Student: The target is the [ribosomal protein bS18]-alanine N-acetyltransferase from Dasania. The site is mostly strands, bordered by loops and a helix, and our 78-residue minibinder meets it mainly with its third helix.

Target sequence: MSTAPLTIRPMQLADVDAVAALNLAATAYPWSPGQFIDSLQSHDCHLLVAGEQLLGFMVLQHSCGESCLLNIAIHPDFHQRGYAHFLLSQGLQRCIGANSSQCYLEVRASNTAAIALYFKTGFEEVGLRKNYYPAVQGREHAKIMIKKLPGSAGDKT

Starting binder: DEEDLTEEEYAEALQDPAGQAEVARRFRRYHAQLRALLSSGRELSDEERDALAFLIFNMMQMTKAAPANGLPPLLEAQ

Here is the predicted structure of the unmutated complex.
């Protein structure tokens, strides 16, 4: 009856409805189920689970020696337990394993909790893009952040 | 000189082969510029940081748009 062990496993098609529901619960700007289906074909998609309990997910892309974090969320009922930090740290290890020199992300400037997580894991701010996301309430700036990863050109020996 | 495009605008461009080729060419060009900015290891000027933010933003919009069109040539340009 105690907590089941945490595992990180690949997202599969059967997970999409549960992942989309989690994303909807976690943000006003969730991805659709179709966006998750599309990402399964082209991106590095993983779940954080405790036994059968879905706790969170992440979507990464690796290409040309670079990576980006396209989406990450933890179910609101499980916030404040270090799960987002753990999941992101494991995602950064996946970026290193893909031989990426950097990981990039964009985040809504209003998402102060995510921005704090990114600073805590070693991302640095690059700048803002005054850009117009297609959003119900109009426009919001994007904060662009970057993390340099070990395994850059200086680590080859 | 180039303007930000949204994920939707890139997805629209990716619906035909000519648009796919143009987006792939842009991605490769932006990626080369990004690598040039990052390769020095020096602190970037404000103008260089703005350019880097532009490059990253647009590359991410292309990346998010590309799966809808079945497209890895854009992302696997080596």
């Amino acid at each position: 009856m105690s907590t089941a062990p945490l595992t990180i496993r690949p997202m599969q098609l059967a997970d999409v409805d549960a992942v989309a529901a989690l994303n909807l619960a976690a943000t006003a700007y969730p991805w659709s189920p179709g966006q998750f289906i599309d990402s399964l074909q082209s991106h590095d998609c993983h779940l954080l689970v405790a036994g059968e309990q879905l706790l969170g997910f992440m979507v990464l892309q690796h290409s040309c020696g670079e990576s980006c974090l396209l989406n990450i969320a933890i179910h609101p009922d499980f916030h404040q337990r270090g799960y987002a930090h753990f999941l992101l740290s494991q995602g950064l290890q996946r970026c290193i394993g893909a031989n990426s020199s950097q990981c990039y992300l964009e985040v809504r400037a209003s998402n102060t909790a995510a921005i704090a997580l990114y600073f805590k894991t070693g991302f640095e701010e690059v700048g803002l893009r005054k850009n117009y996301y297609p959003a119900v309430q109009g426009r919001e700036h994007a904060k662009i952040m970057i993390k340099k990863l070990p395994g850059s050109a200086g680590d080859k020996t | 000189d180039e303007e930000d495009l949204t994920e939707e605008e890139y997805a629209e461009a990716l619906q035909d082969p000519a648009g796919q080729a143009e987006v792939a060419r842009r991605f490769r060009r932006y990626h080369a510029q990004l690598r040039a900015l990052l390769s020095s290891g020096r602190e970037l000027s404000d103008e260089e940081r703005d350019a880097l933010a532009f490059l990253i933003f647009n590359m991410m919009q292309m990346t998010k748009a590309a799966p809808a069109n079945g497209l890895p040539p854009l992302l696997e340009a080596q």

Tutor: All structures and binding effects here are inferred by computation, not observed. Each trial mutates the template, meaning the best binder so far. Contact partners belong to the target unless I say otherwise.

Student: Binder Arg35, in helix 2, only grazes target Cys64 and Glu66. How does Arg35 to Leu change binding?

Tutor: It erodes predicted binding. Leucine just brushes Glu66, and binder Pro67 loses Ser42 and His43. Arginine's positive charge probably suits the acidic Glu66, even without close contact.

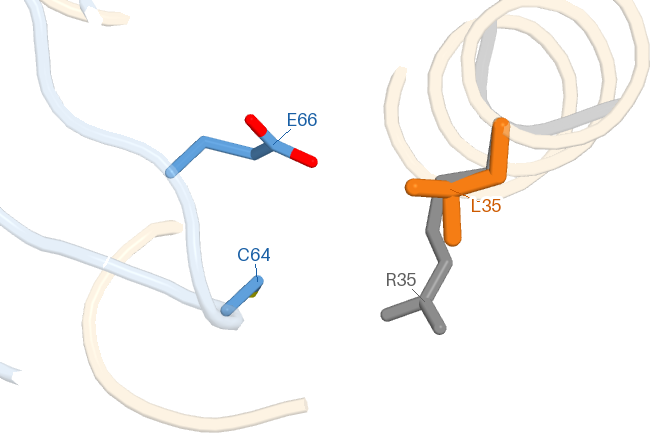
Arg35 to Leu near target Cys64 and Glu66, with the old side chain gray, the new one orange and target residues blue. These views use one predicted model apiece and draw its polar contacts as dashes; the text goes by what most predictions agree on, which may be fewer bonds.

Student: Binder His31 lies against Cys64 and Glu66 and hydrogen-bonds to the Cys64 backbone. Lys64, in helix 3, touches Leu70 and forms a salt bridge with Glu106. How does His31 to Leu with Lys64 to Val look?

Tutor: Poor; predicted binding deteriorates. Leu31 keeps the packing, while Val64 hardly reaches Leu70. The hydrogen bond and salt bridge both vanish, and either loss could matter.

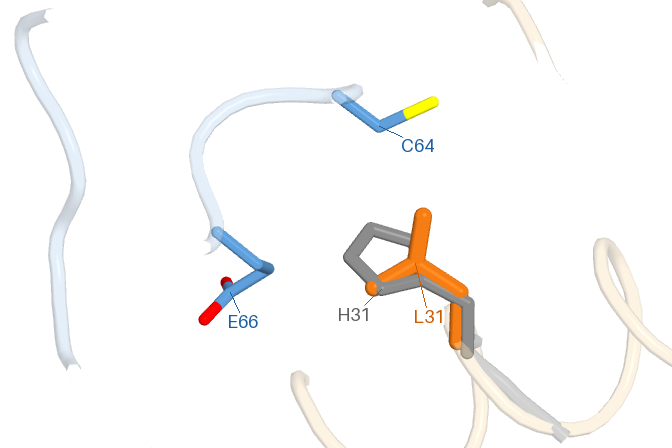
His31 to Leu, with target Cys64 and Glu66.

Student: Binder Asp4, in a loop, pairs with Arg129, and Leu34 in helix 2 skims Glu66 and Tyr104. Is Asp4 to Asn with Leu34 to Glu worse than the template?

Tutor: Yes, far worse in the prediction. Asn4 loses the salt bridge. Glu34 hydrogen-bonds to Gln102 but puts negative charge beside Glu66. Both charge changes look unfavorable, though their effects aren't separated.

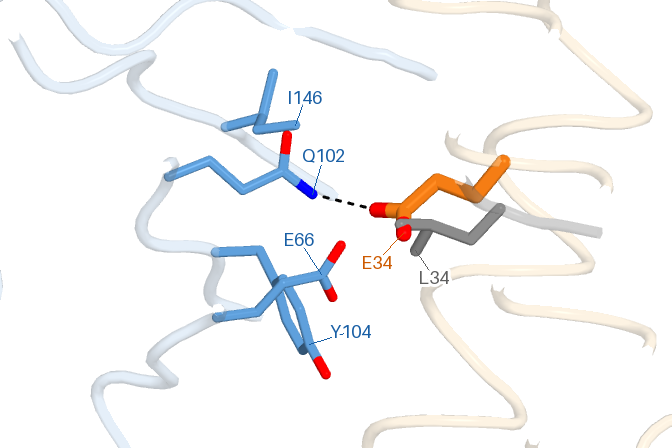
Leu34 to Glu, with target Glu66, Gln102 and Tyr104.

Student: Binder Ala53, in helix 3, rests on Gly127 and Ile144. Is Ala53 to Phe an improvement?

Tutor: No, it's a large predicted step backward, and no reliable bound arrangement emerges. The helix probably lies too close to the target's strands here to admit a ring.

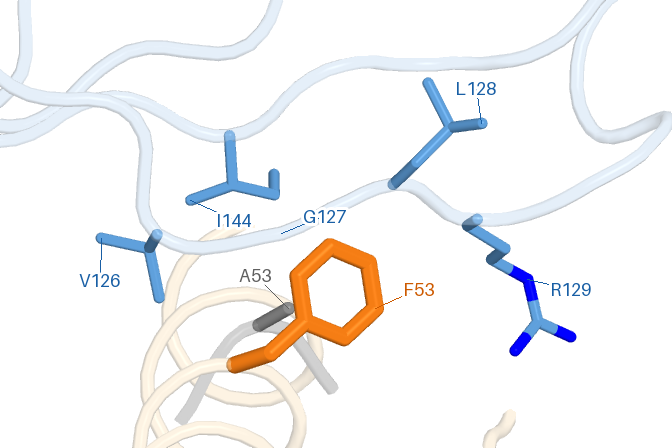
Ala53 to Phe, with target Gly127 and Ile144.

Student: Binder Pro67, also in helix 3, contacts Asp38, Ser42 and His43. If we change Pro67 to Phe, do we lose affinity?

Tutor: Yes, predicted affinity falls. The ring touches Ser42 and His43 but not Asp38, and distant binder Arg49 loses Val126. Extra bulk may shift the whole helix.

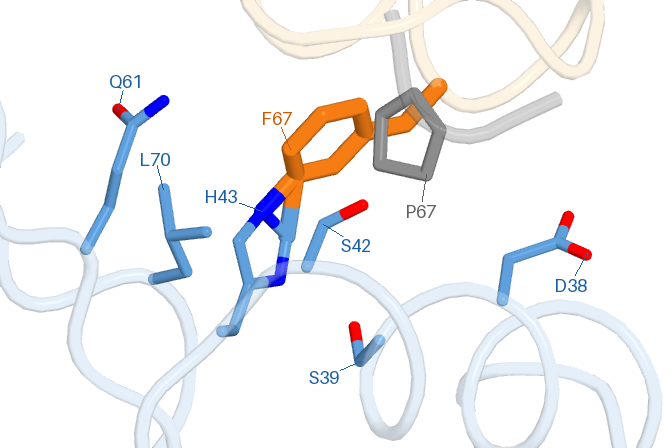
Pro67 to Phe, with target Asp38, Ser42 and His43.

Student: What do Ala53 to Leu and Gln78 to Lys do together? Binder Ala53 sits on Gly127 and Ile144, while terminal Gln78 has no lasting contact.

Tutor: They sharply erode predicted binding. Lys78 also stays free. Leu53 additionally reaches Arg129, but binder Leu38, Arg49 and Phe54 lose packing. I suspect crowding at 53, although two residues change.

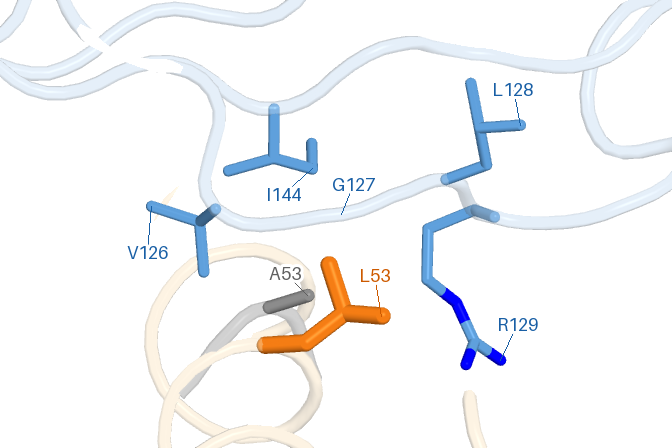
Ala53 to Leu, with target Gly127, Arg129 and Ile144.

Student: Binder Arg49, in helix 3, lies on Val126 and hydrogen-bonds to the backbone of Glu125 and Val126. How does Arg49 to Pro look?

Tutor: Very poor; predicted binding deteriorates greatly. Proline only brushes Val126 and Gly127. It cannot donate those hydrogen bonds, and lacking a backbone NH, it may also distort the helix.

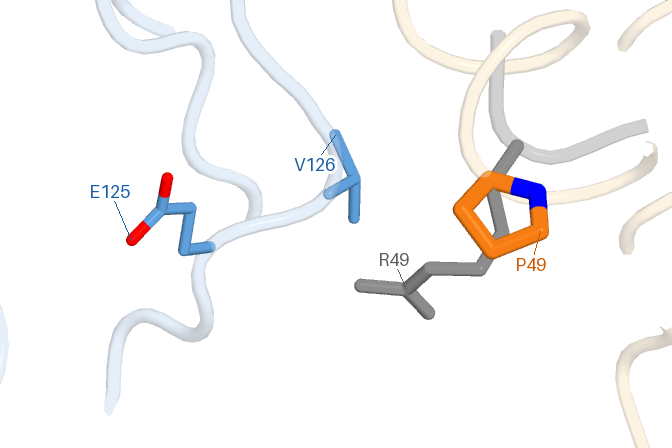
Arg49 to Pro, with target Glu125 and Val126.

Student: Binder Ile56, in the same helix, nestles against Tyr104 and Ile144. Is Ile56 to Val worse?

Tutor: Yes, it's predicted to be worse. Valine keeps both partners while contacts shuffle elsewhere. Being one carbon smaller, it probably fills this hydrophobic patch less well.

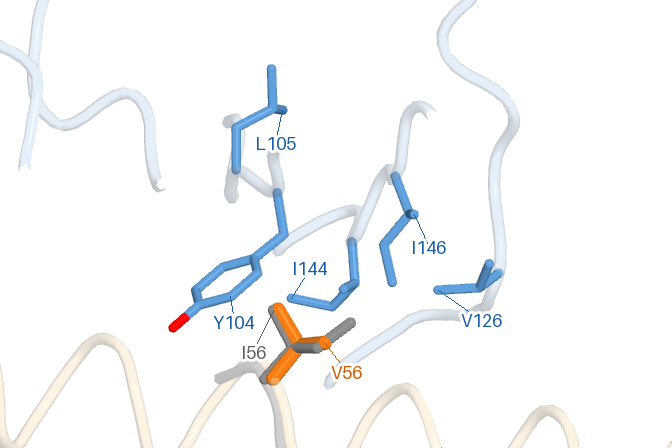
Ile56 to Val, with target Tyr104 and Ile144.

Student: Binder Phe54 leans on Arg129, and Pro67 on Asp38, Ser42 and His43. Is Phe54 to Tyr with Pro67 to His an improvement?

Tutor: No, the prediction is a big step backward. Tyr54 retains Arg129 and His67 gains hydrogen bonding to Ser39, but binder Arg49 and Phe57 lose contacts. Bulk at 67 may again be responsible, though tyrosine could contribute.

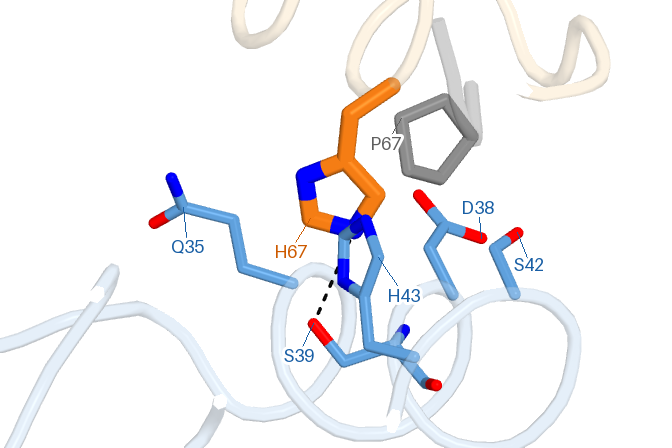
Pro67 to His, with target Asp38, Ser39 and His43.

Student: If we replace binder Phe54, on Arg129, with Ile, and the uninvolved Gln78 with Met, do we lose affinity?

Tutor: Yes, computed affinity falls. Ile54 still meets Arg129 and Met78 finds Cys64, but binder Pro67 leaves Ser42 and His43. A flat ring may suit arginine better, but that isn't isolated.

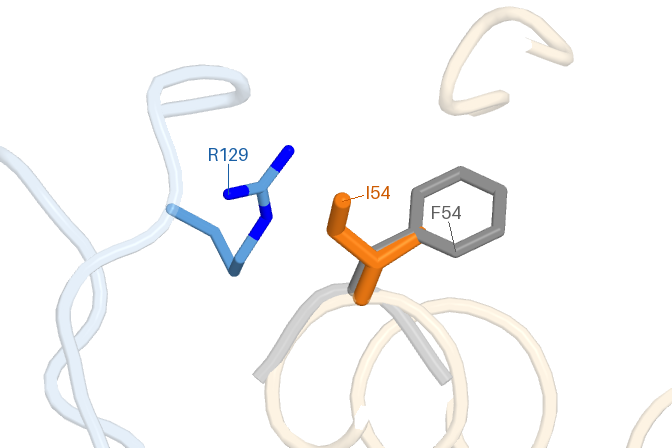
Phe54 to Ile, with target Arg129.

Student: Binder Thr63, in helix 3, touches target Gln61 and Leu70, and Pro67 touches Asp38, Ser42 and His43. How do Thr63 to Ile and Pro67 to Ala change binding?

Tutor: They boost predicted binding, and this becomes the template. Ile63 keeps target Gln61, Ala67 only skims proline's partners, and the binder's own Gln61 gains packing and a hydrogen bond with Tyr132. Alanine may relax the helix, or isoleucine may bury more nonpolar surface; neither can take sole credit.

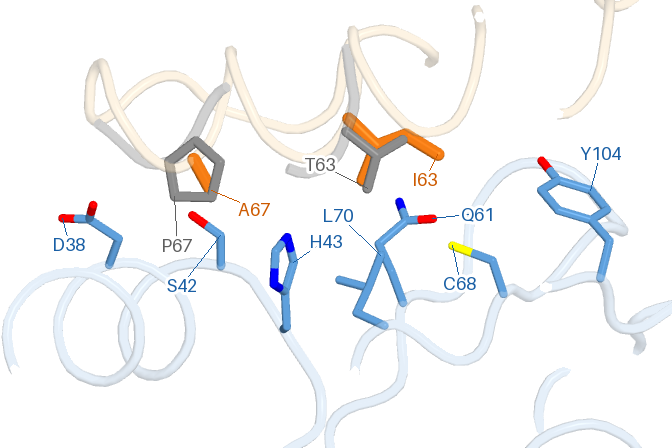
Thr63 to Ile and Pro67 to Ala, with target Asp38, Ser42, His43, Gln61 and Leu70.

Student: Binder Asp4 pairs with Arg129, and Met60 in helix 3 lies among Cys68, Tyr104, Leu105 and Glu106. How does Asp4 to Glu with Met60 to Tyr look?

Tutor: Very poor; modelled binding drops steeply. Glu4 keeps the salt bridge. Tyr60 adds packing and backbone hydrogen bonds with Leu69 and Leu70, yet binder Leu38, Ala53 and Phe54 lose contacts. The rigid ring may pry the binder away, though Glu4 isn't cleared.

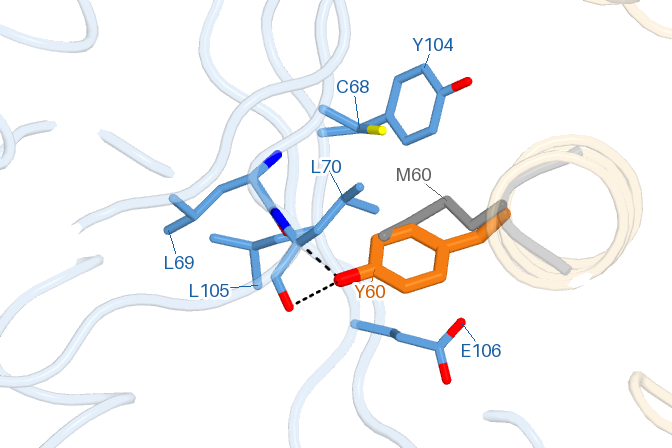
Met60 to Tyr, with target Cys68, Leu69, Leu70 and Tyr104.

Student: Binder His31 now just grazes Cys64 and Glu66, while Ala53 still rests on Gly127 and Ile144. Is His31 to Asn with Ala53 to Phe worse?

Tutor: Yes, much worse by prediction, with no dependable placement on the target. Phe53 alone does the same in the earlier template, so this says little about Asn31.

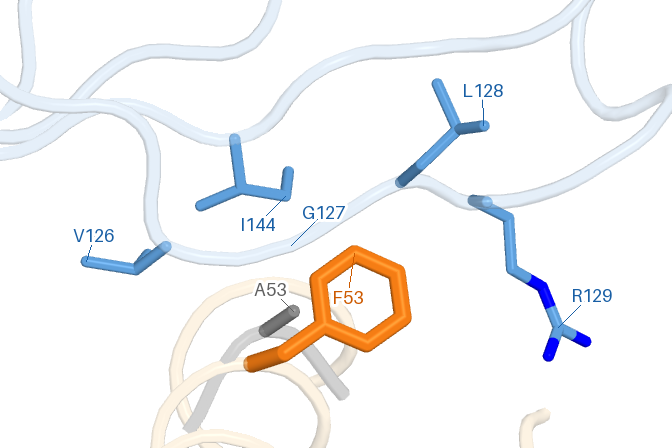
Ala53 to Phe, with target Gly127 and Ile144.

Student: Binder Arg49 now only brushes Val126. Is Arg49 to Tyr an improvement when Ala53, on Gly127 and Ile144, also becomes Asp?

Tutor: No, it's a major predicted setback, again without a trustworthy complex. Burying aspartate's charge against a nonpolar surface is likely costly, and Tyr49 may add trouble.

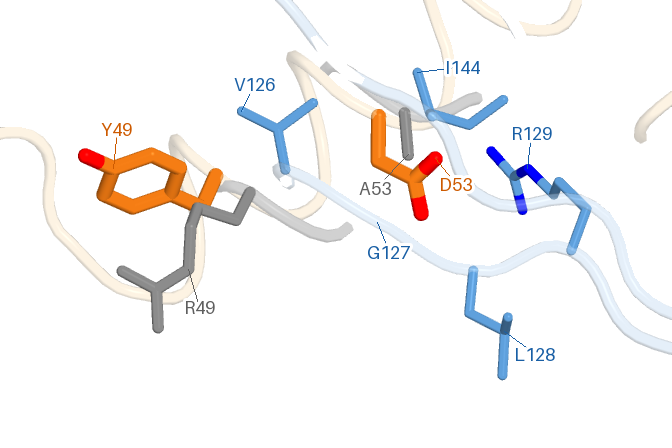
Ala53 to Asp and Arg49 to Tyr, with target Val126, Gly127 and Ile144.

Student: Binder Ala67 lightly touches Asp38, Ser42 and His43. If we change Ala67 to Phe, do we lose affinity?

Tutor: Yes, predicted affinity falls sharply, even though the ring presses on target Ser42, His43 and Gln61. Phenylalanine loses here in both templates, suggesting that this spot favors small residues.

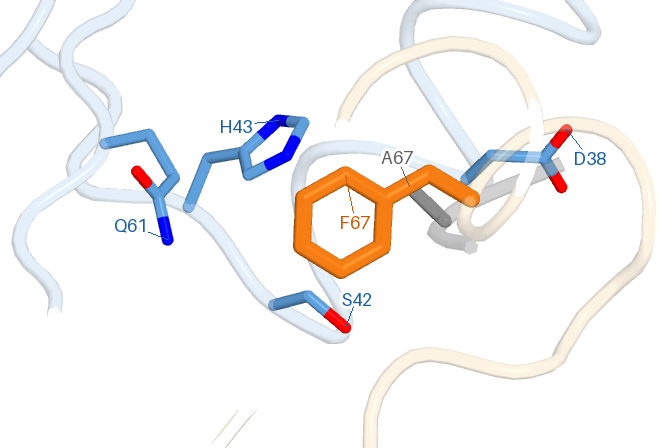
Ala67 to Phe, with target Ser42, His43 and Gln61.

Student: What about Ala53 to Ile with Glu76 to Ile? Binder Ala53 contacts Gly127 and Ile144, and Glu76, in the tail, has no regular partner.

Tutor: They strongly erode predicted binding. Ile76 just brushes His62. Ile53 lies on Val126 and Gly127, and both it and binder Phe57 lose Ile144. That fits crowding at 53, without excluding a role for Ile76.

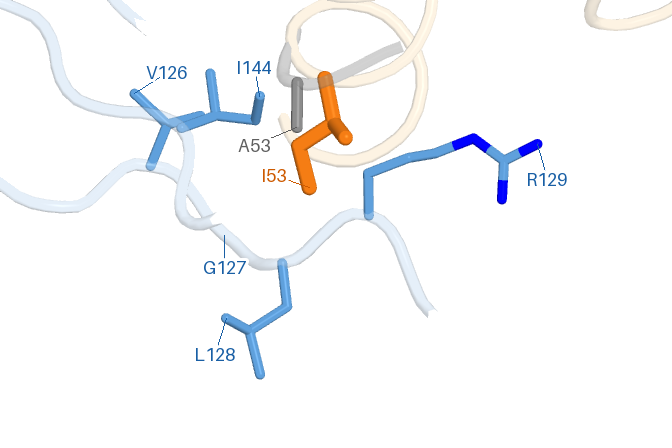
Ala53 to Ile, with target Val126, Gly127 and Ile144.

Student: Binder Ile63 contacts target Gln61, and Pro73 in the tail skims target Gln61 and Ser63. How does Ile63 to Leu with Pro73 to Phe look?

Tutor: Very poor; computed binding deteriorates badly. Leu63 keeps its partner, Phe73 finds no stable one, and binder Leu75 loses Cys64. Proline may help shape the tail, but the contacts don't explain so large a drop.

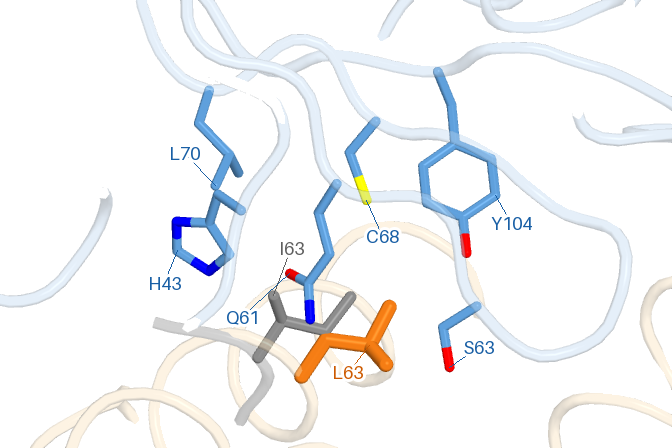
Ile63 to Leu, with target Gln61, Ser63 and Leu70.

Student: Binder Phe57, in helix 3, lies against Arg129, Tyr132 and Ile144. Is Phe57 to His worse?

Tutor: No, they're predicted to be comparable, and the template stays. Histidine keeps Arg129 and Tyr132, loses Ile144 and hydrogen-bonds to Glu106. The polar gain may offset the hydrophobic loss.

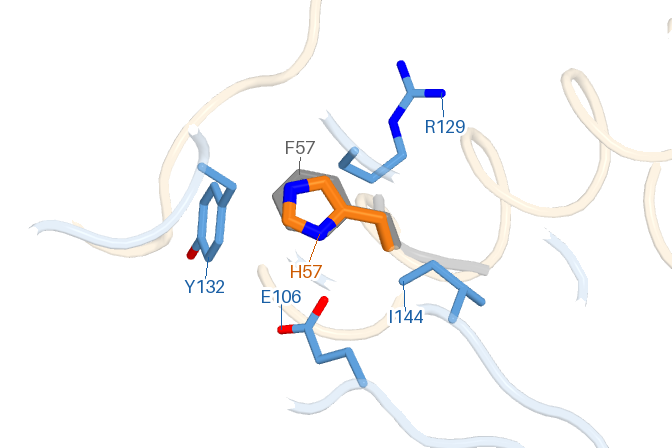
Phe57 to His, with target Glu106, Arg129, Tyr132 and Ile144.

Student: With binder Phe57 still on those residues, is Phe57 to Leu an improvement?

Tutor: Yes, a predicted improvement, and it's kept. Leucine retains those partners and adds Glu106. Binder Gln61 loses its hydrogen bond to Tyr132, but binder Asp4 packs against that tyrosine and the backbone of binder Leu5 hydrogen-bonds to it. A smaller nonpolar side chain may allow a closer fit.

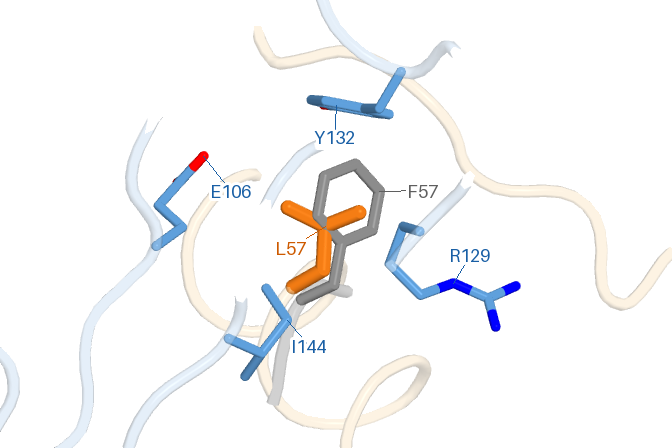
Phe57 to Leu, with target Glu106, Arg129, Tyr132 and Ile144.

Student: Which design is best overall?

Tutor: The one carrying Phe57 to Leu, Thr63 to Ile and Pro67 to Ala. It is predicted to bind far better than the start, with a confidently modelled interface.

Final binder: DEEDLTEEEYAEALQDPAGQAEVARRFRRYHAQLRALLSSGRELSDEERDALAFLILNMMQMIKAAAANGLPPLLEAQ

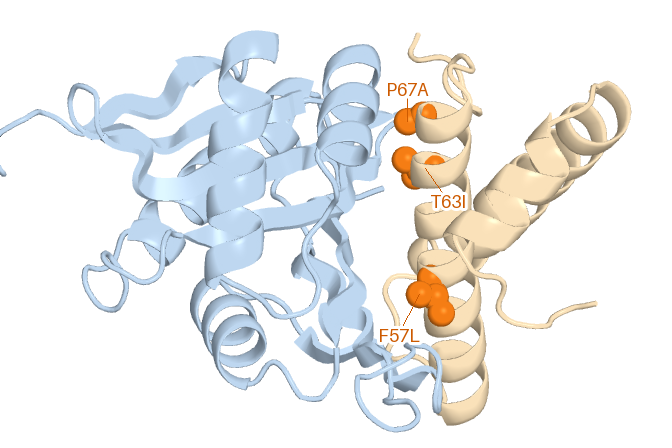
The final complex, with the target pale blue, the binder pale orange and side chains that differ from the start as orange spheres.

Student: So what does this target want from a binder?

Tutor: The predictions favor a close-fitting helix 3 with modest nonpolar side chains: Ala53 against target Gly127 and Ile144, Ile56 on Tyr104 and Ile144, and Leu57 between Glu106, Arg129, Tyr132 and Ile144. Flexible Met60 and aromatic Phe54 seem worth keeping, though they only change in paired mutations. Ile63 and a small Ala67 are favored together.

Around that core, the favored design matches charges: binder Asp4 with target Arg129, Arg35 with Glu66, and Lys64 with Glu106, which also hydrogen-bonds to binder Gln61.

The predictions argue against anything larger than alanine at 53, aromatic rings at 67, proline at 49 and shortening Ile56, and more tentatively against tyrosine at 60 or negative charge near target Glu66. Extra contacts from one side chain are no guarantee of benefit when its neighbors lose theirs.